# Editing a minibinder against a Streptomyces SUKH-4 immunity protein

The target is the SUKH-4 immunity protein of a Streptomyces toxin-antitoxin system.

Target sequence: MNSSVDYGDLTRLYGMDGVVLYPIQDPSPLDTATAQFLGSVGLPNDKLFSSRAGISGSERDPYVLGSLFALDNRYCPEESRGWHVLGYLPAALVTLAPFSGAVYIFQESARDYQLAHRDVAALVHCLTEFRKLEDAYNSPEPDVEDLVDTFREAVNSFDATPLSDPDSEWNRMLEEVLEEMW

Starting binder: MIIKLEAKDKDTGEIVTIEFDIDESNSEEIILKQIKFIKSGNGKQRHLVAVLRLIKDKEQRKKFRDLYSGFIEDVDELIELFEKVKKILQS

In silico complex, binder last:
């Protein structure tokens, strides 16, 4: 039914240059399932989702959330300071809680975060479904209501988290598709 | 805060007023990030979505989208627009 997206699926959809792998570190700062997914499947990197590029080995990794928000003079909730940046959506920052493997989104101007995906596999599944929506949206005479319904069905059958809150970033993006602002 | 800017429709030559209703508390940070994303070349479709979100009025968002639908490749004009907005916000 809902197999996790694998590396072959990603490279077929995004091309080899559109997939970023993150080799497993020893010791890994991440839970085992997340580390294995990022190392063997990866994250897409395209116009929609700008995957973090270049893991800094410097003493102040700018992709640890507390460090990034300090550089931006932005309030960072205490419990999220150790989270990792996974990448960027058009108007949101996508982060990972390293021990739970849960994925959280910070909308561009928000002080708080939202739980967006249960894990990185669910994030990637959602990204691939939206990429399919985008490809169809850019075709002649797209049926945006059908595209959104198809996306909601596919995503909810895998992980209902990203669409459960009507104010979620994903729901906001779908509203923009329905208004033909995408 | 309502910011009024003028843009020229490339197809008709008409000058069109675009209004941005921007939340002052974080608006400079949002504008700086959009300039960075535009200059990076990644996310041309992303930057249009992010720009539209700065415009609170639905009719003005639609006007902006229609005016700039063919201007994705003319990112220098969008950078100039956002630099002007940034300067107004900093004044």

Every structure and outcome here comes from computational prediction, and none from measurement.

## R53->E

Problem: What follows from reversing this charge in the binder's helix 2?

Solution: The candidate ranks worse than its parent, the starting design. Binder R53 lies against target A91 and R172 and forms salt bridges with target E169 and E176. With glutamate, the binder has no reliable placement, plausibly because those acids now repel it.

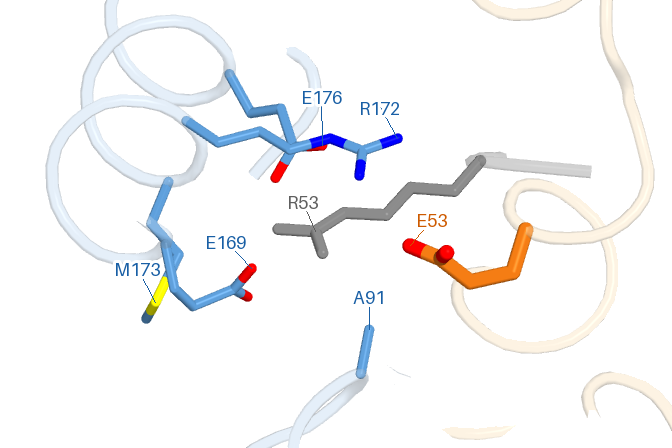
R53->E overlaid on the parent's pose near target E169, R172 and E176, with the old side chain gray, the new one orange and target residues blue. Each close-up shows one of several predicted models, with close polar atoms joined by dashes; the description keeps to bonds found in a majority of the models.

## L52->F

Problem: How does an aromatic ring fare at this helix 2 position?

Solution: The edit is computed to be unfavorable. Binder L52 rests on target M181, whereas the candidate's docking is uncertain. Phenylalanine is also hydrophobic, so its size or shape may be the difficulty.

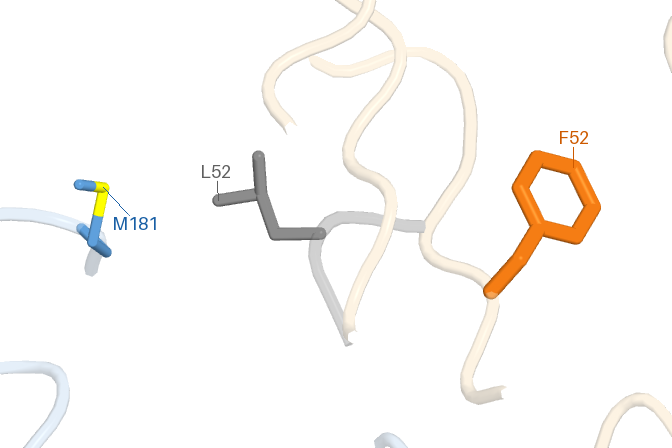
L52->F overlaid on the parent's pose beside target M181.

## R46->S + F71->R

Problem: What if helix 2 loses an arginine and helix 3 gains one?

Solution: The pair ranks worse. Binder R46 contacts target K47 and P90, while binder F71 has no consistent target partner. No dependable complex emerges. Serine may be too short to replace arginine, but neither edit is tested alone.

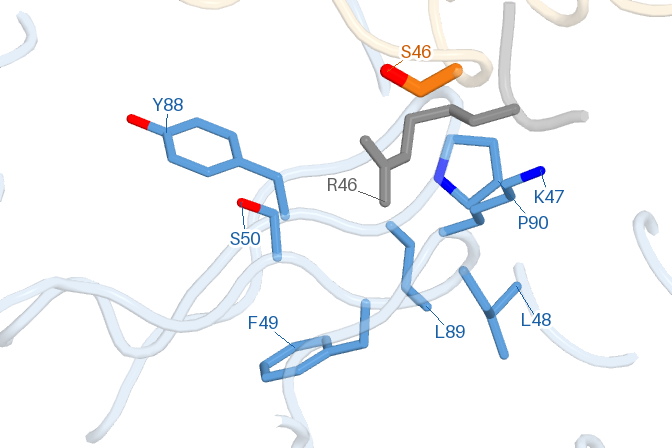
R46->S near target K47, Y88 and P90.

## K33->R + R46->K + R65->K

Problem: Each helix receives one charge-preserving swap. What is the result?

Solution: The combination is predicted to be beneficial and becomes the parent. Binder R33 keeps the salt bridge to target E108, adds a hydrogen bond to its backbone, and leans on target R74 despite their like charges. Binder K46 keeps target P90 but releases target K47. Binder K65 stays on target M181 without the old hydrogen bonds to the E180 and W182 backbone. The broad guanidinium of R33 may outweigh these losses, though its contribution is not isolated.

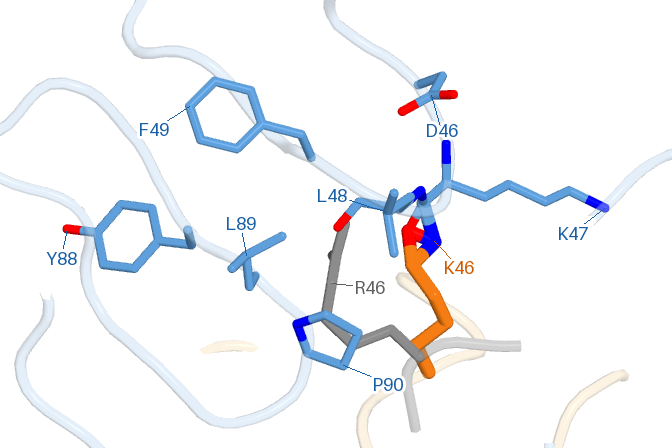
R46->K near target K47 and P90.

## H47->N

Problem: Does a small amide in place of this helix 2 histidine matter?

Solution: The candidate ranks far worse, and its position on the target becomes uncertain. Binder H47 has no persistent target contact, so the contacts do not explain the drop.

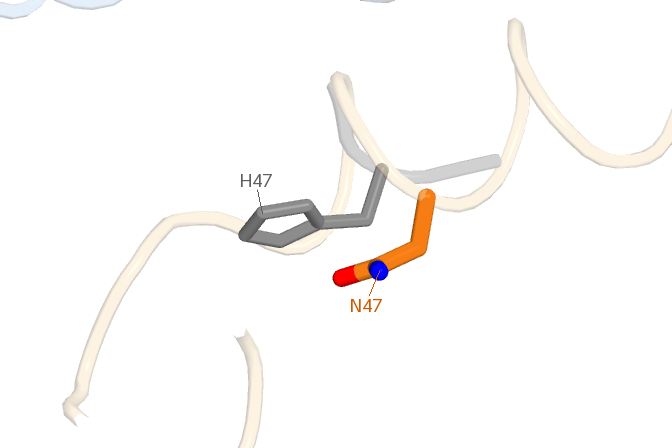
H47->N, with no target residue close enough to draw.

## A50->V

Problem: What does a branched side chain do here in helix 2?

Solution: It is predicted to be strongly deleterious. Binder A50 only grazes target P90 and A91, and valine yields no convincing complex. There may be little spare room, and valine also suits helices less well.

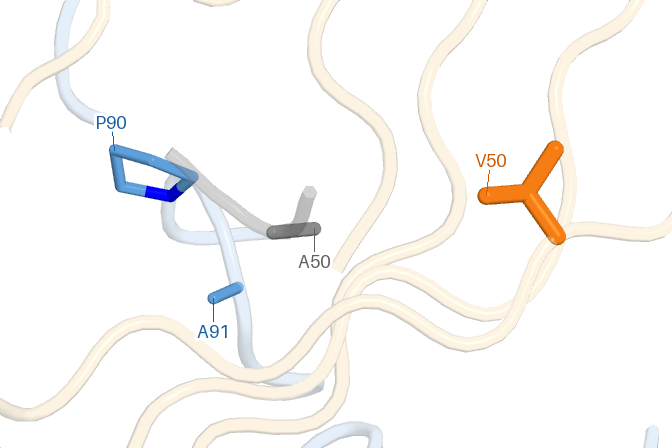
A50->V overlaid on the parent's pose near target P90 and A91.

## R33->Q + K44->E

Problem: Helix 1 takes a neutral amide and the following loop an acid. How do they fare?

Solution: Together they are computed to be highly unfavorable, leaving the docking unresolved. Glutamine cannot reproduce binder R33's salt bridge to target E108, while binder K44 merely brushes target S50. The lost bridge is a plausible cause, but either edit could contribute.

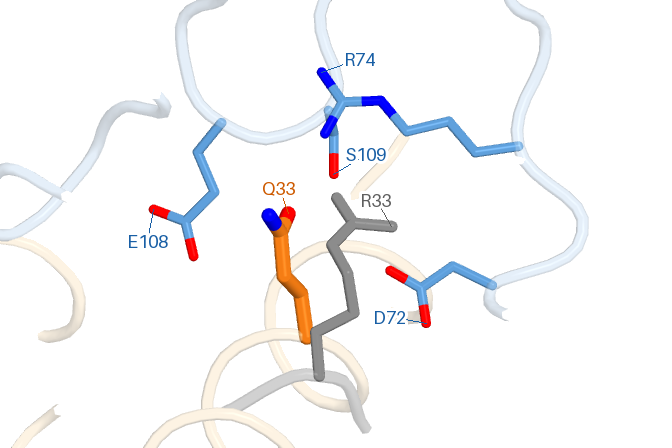
R33->Q near target D72, R74 and E108.

## R33->K + Q34->F + K44->V

Problem: What happens when lysine returns to helix 1, with hydrophobic residues next door and in the loop?

Solution: This candidate ranks far worse and cannot be placed with confidence. Binder Q34 sits at the edge of target E108, so phenylalanine may put a nonpolar ring beside that charge. Lysine may also forfeit R33's backbone hydrogen bond. The effects cannot be separated.

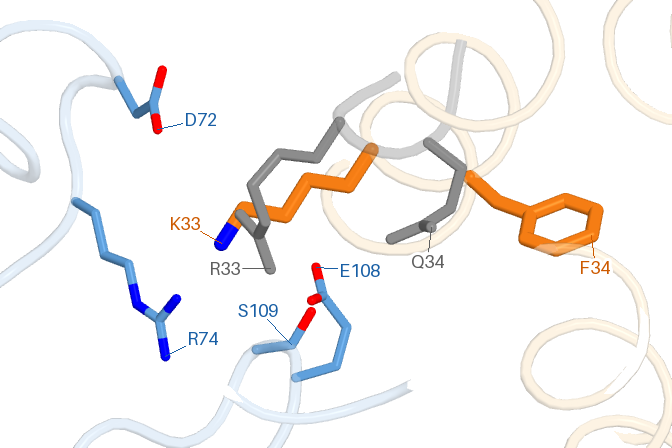
R33->K + Q34->F near target D72, R74, E108 and S109.

## I30->L + K44->F

Problem: How do a helix 1 leucine and an aromatic loop residue compare with the parent?

Solution: They rank worse. Binder L30 covers target E108 and S109 as isoleucine does, but binder F44 finds no lasting partner in place of the faint contact with target S50. Farther away, binder K58 stops packing against target E179, perhaps reflecting a shift caused by either edit.

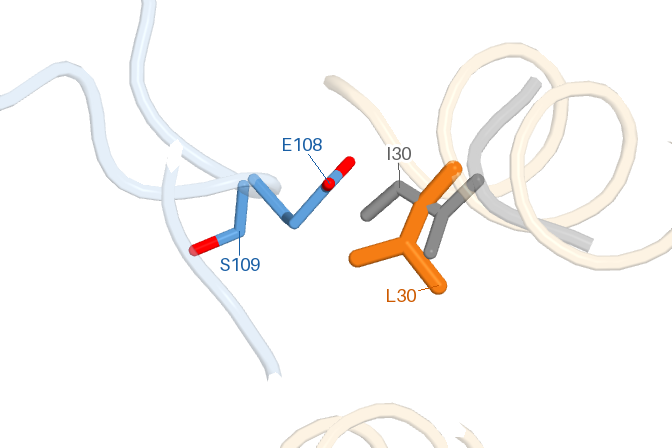
I30->L beside target E108 and S109.

## E29->N

Problem: What is the effect of neutralizing this helix 1 acid?

Solution: A strongly deleterious effect is predicted, with no trustworthy binding arrangement. Binder E29 hardly reaches target N73, so contacts explain little. Asparagine's weaker helix preference is one possibility.

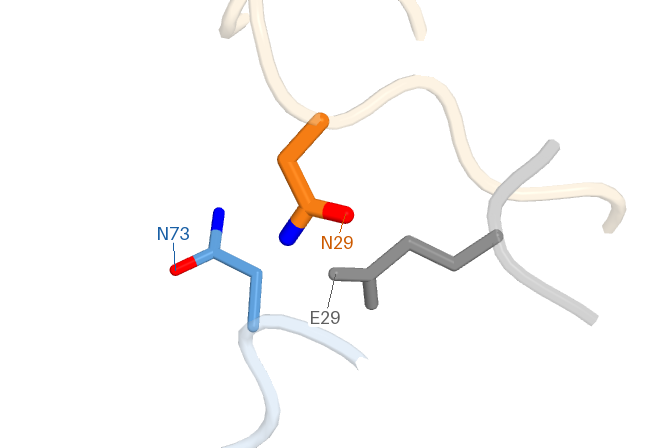
E29->N overlaid on the parent's pose near target N73.

## K44->S + H47->N

Problem: What if the helix 2 asparagine comes with a serine in the preceding loop?

Solution: The pair is computed to be favorable and is carried forward. Binder S44, replacing a lysine that skims target S50, settles against target K47 and hydrogen-bonds to its backbone. Binder N47 and the unchanged Q34 both gain hydrogen bonds to the backbone of target P90. Since H47->N alone ranks far worse, the small serine may allow an approach that brings asparagine within reach. Serine is not tested alone.

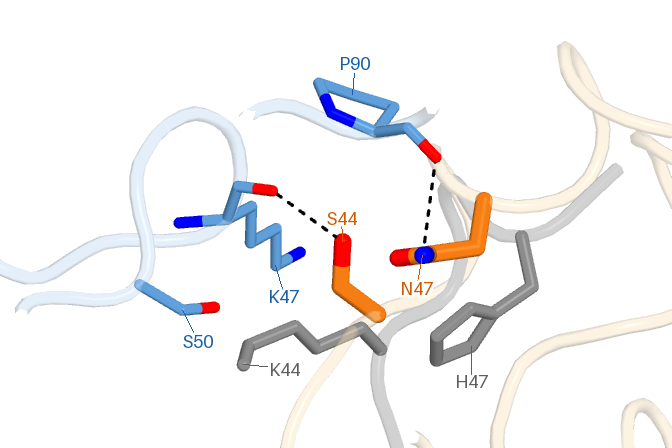
K44->S + H47->N near target K47, S50 and P90.

## R33->K + G43->T + N47->F

Problem: How does the new parent respond to lysine in helix 1, threonine in the loop and phenylalanine in helix 2?

Solution: The result ranks far worse. Binder K33 retains the salt bridge to target E108 but not the backbone bond, and binder T43 loses glycine's light touch on target S50. Binder F47 cannot supply the hydrogen bond to target P90, and binder Q34 loses its bonds to P90 and E108. A new salt bridge from binder K46 to target E134 apparently cannot offset these combined losses.

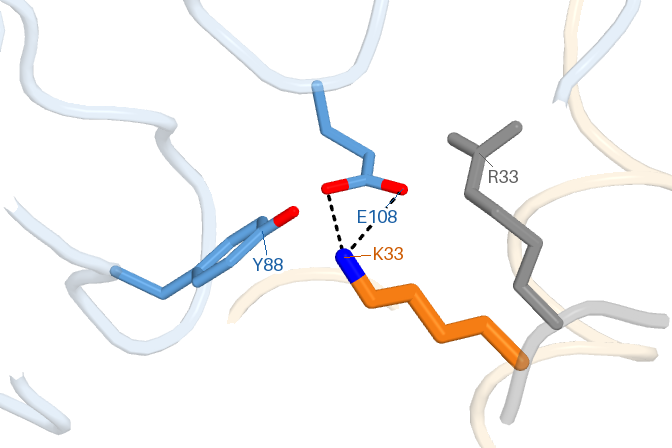
R33->K near target Y88 and E108, with the parent overlaid on the candidate's pose.

## G43->M + S44->I + R61->F

Problem: What comes of hydrophobic edits in the loop and helix 3?

Solution: The set is computed to be very unfavorable. Binder M43 gains packing with target S50, and binder F61 meets target M181 as arginine does. However, binder I44 loses serine's hold on target K47, and binder Q34 and N47 lose their bonds to target P90. Added packing seems a poor substitute for this polar network, though no single edit can be blamed.

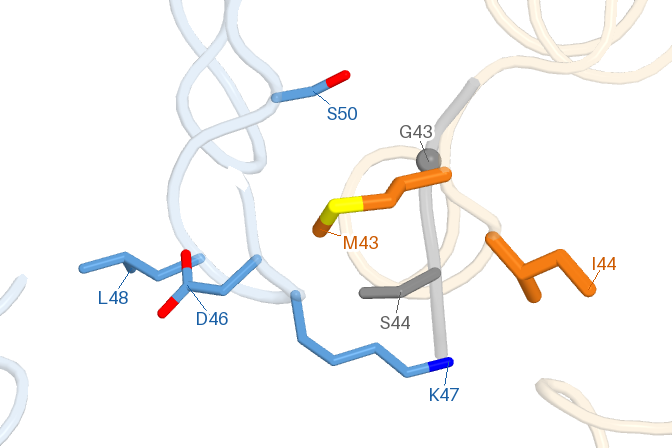
G43->M + S44->I near target K47 and S50.

## S27->A

Problem: Does removing a hydroxyl early in helix 1 change anything?

Solution: The candidate ranks better and becomes the parent. Neither side chain consistently touches the target. Elsewhere, binder N47 gains packing against target P90 while binder K62 leaves target M181. The benefit is presumably indirect, perhaps through alanine's preference for helices.

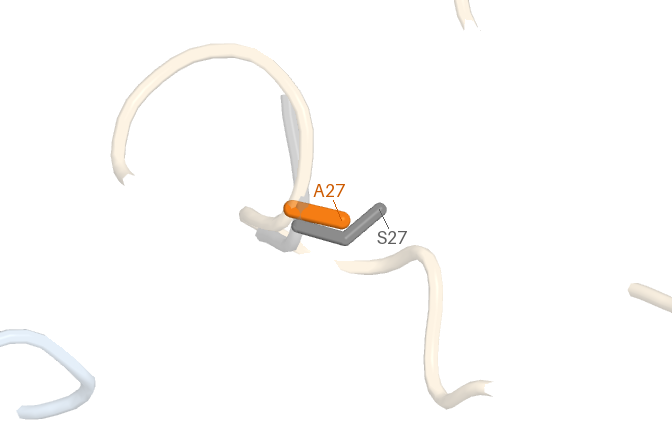
S27->A, with no target residue close enough to draw.

## R53->H

Problem: How does histidine perform in place of this helix 2 arginine?

Solution: It is predicted to be severely deleterious, and no clear binding mode remains. Shorter and mostly uncharged, histidine probably cannot bridge target E169 and E176 as binder R53 does.

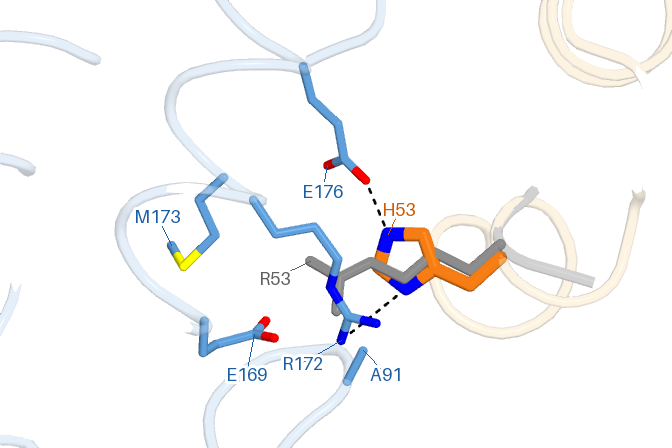
R53->H near target E169, R172 and E176.

## R33->Q + R53->V

Problem: What if arginines in helices 1 and 2 both become neutral residues?

Solution: The candidate ranks far worse, with no credible docking. Neither replacement can form the parent's salt bridges, from binder R33 to target E108 and from binder R53 to target E169 and E176. Their loss is the likely cause, in unknown shares.

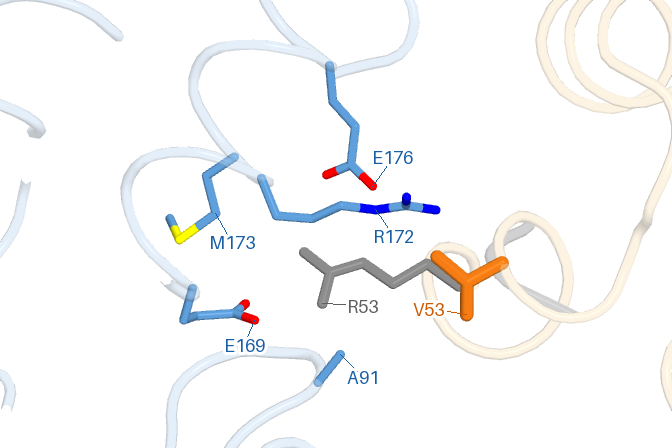
R53->V overlaid on the parent's pose near target A91, E169 and E176.

## K46->E

Problem: What does a charge reversal early in helix 2 do?

Solution: It is computed to be strongly unfavorable. Binder E46 keeps lysine's packing with target P90 and W182 and adds target K47 and L48, but its charge lies near target E134. Binder R33 also stops packing against target D72 and R74. Repulsion and a shifted fit may outweigh the gains, which include a salt bridge from binder R61 to target E179.

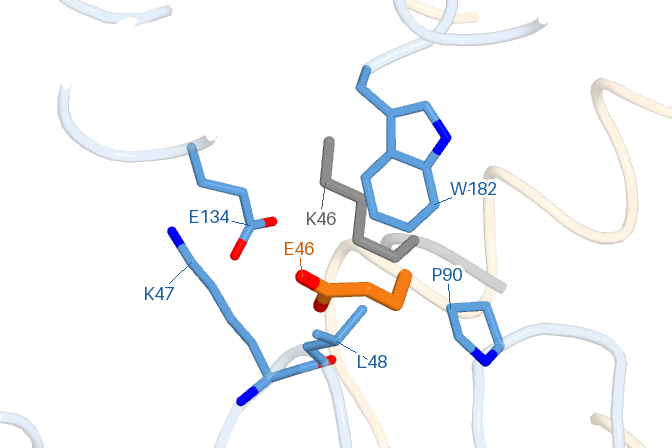
K46->E near target K47, P90, E134 and W182.

## What this target wants

The best design carries S27->A + K33->R + K44->S + R46->K + H47->N + R65->K. It ranks far better than the start, and its interface is predicted with confidence.

Final binder: MIIKLEAKDKDTGEIVTIEFDIDESNAEEIILRQIKFIKSGNGSQKNLVAVLRLIKDKEQRKKFKDLYSGFIEDVDELIELFEKVKKILQS

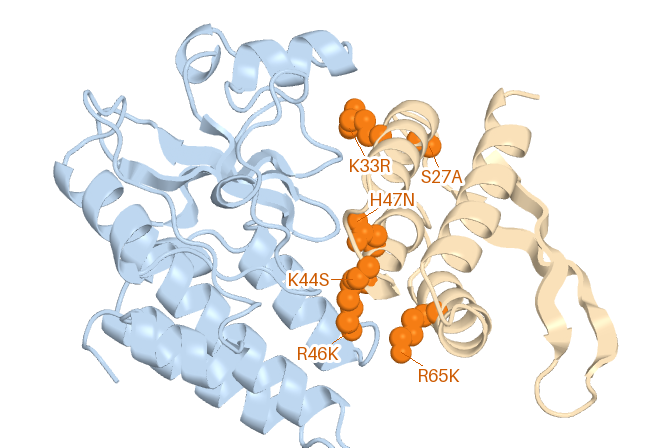
The final complex, with the target pale blue, the binder pale orange and side chains that differ from the start as orange spheres.

The predictions favor long, positive side chains facing the target's acids, especially binder R53 at E169 and E176 and binder R33 at E108. Binder K36 and K58 add salt bridges to target D72 and E179, respectively.

They also favor neutral polar groups that reach the target's backbone: binder S44 at K47, together with binder Q34 and N47 at P90. Packing surrounds these, with binder I30 on target E108 and S109, F37 on target Y88, K46 and V49 on target P90, and K65 on target M181.

Within the binder, the predictions prefer alanine at 27 and 50, glutamate over asparagine at 29, and leucine over phenylalanine at 52. They disfavor replacing R53, an acid at 46, N47 with lysine still at 44, and the tested combinations that put hydrophobic residues at 34, 43, 44 or 47.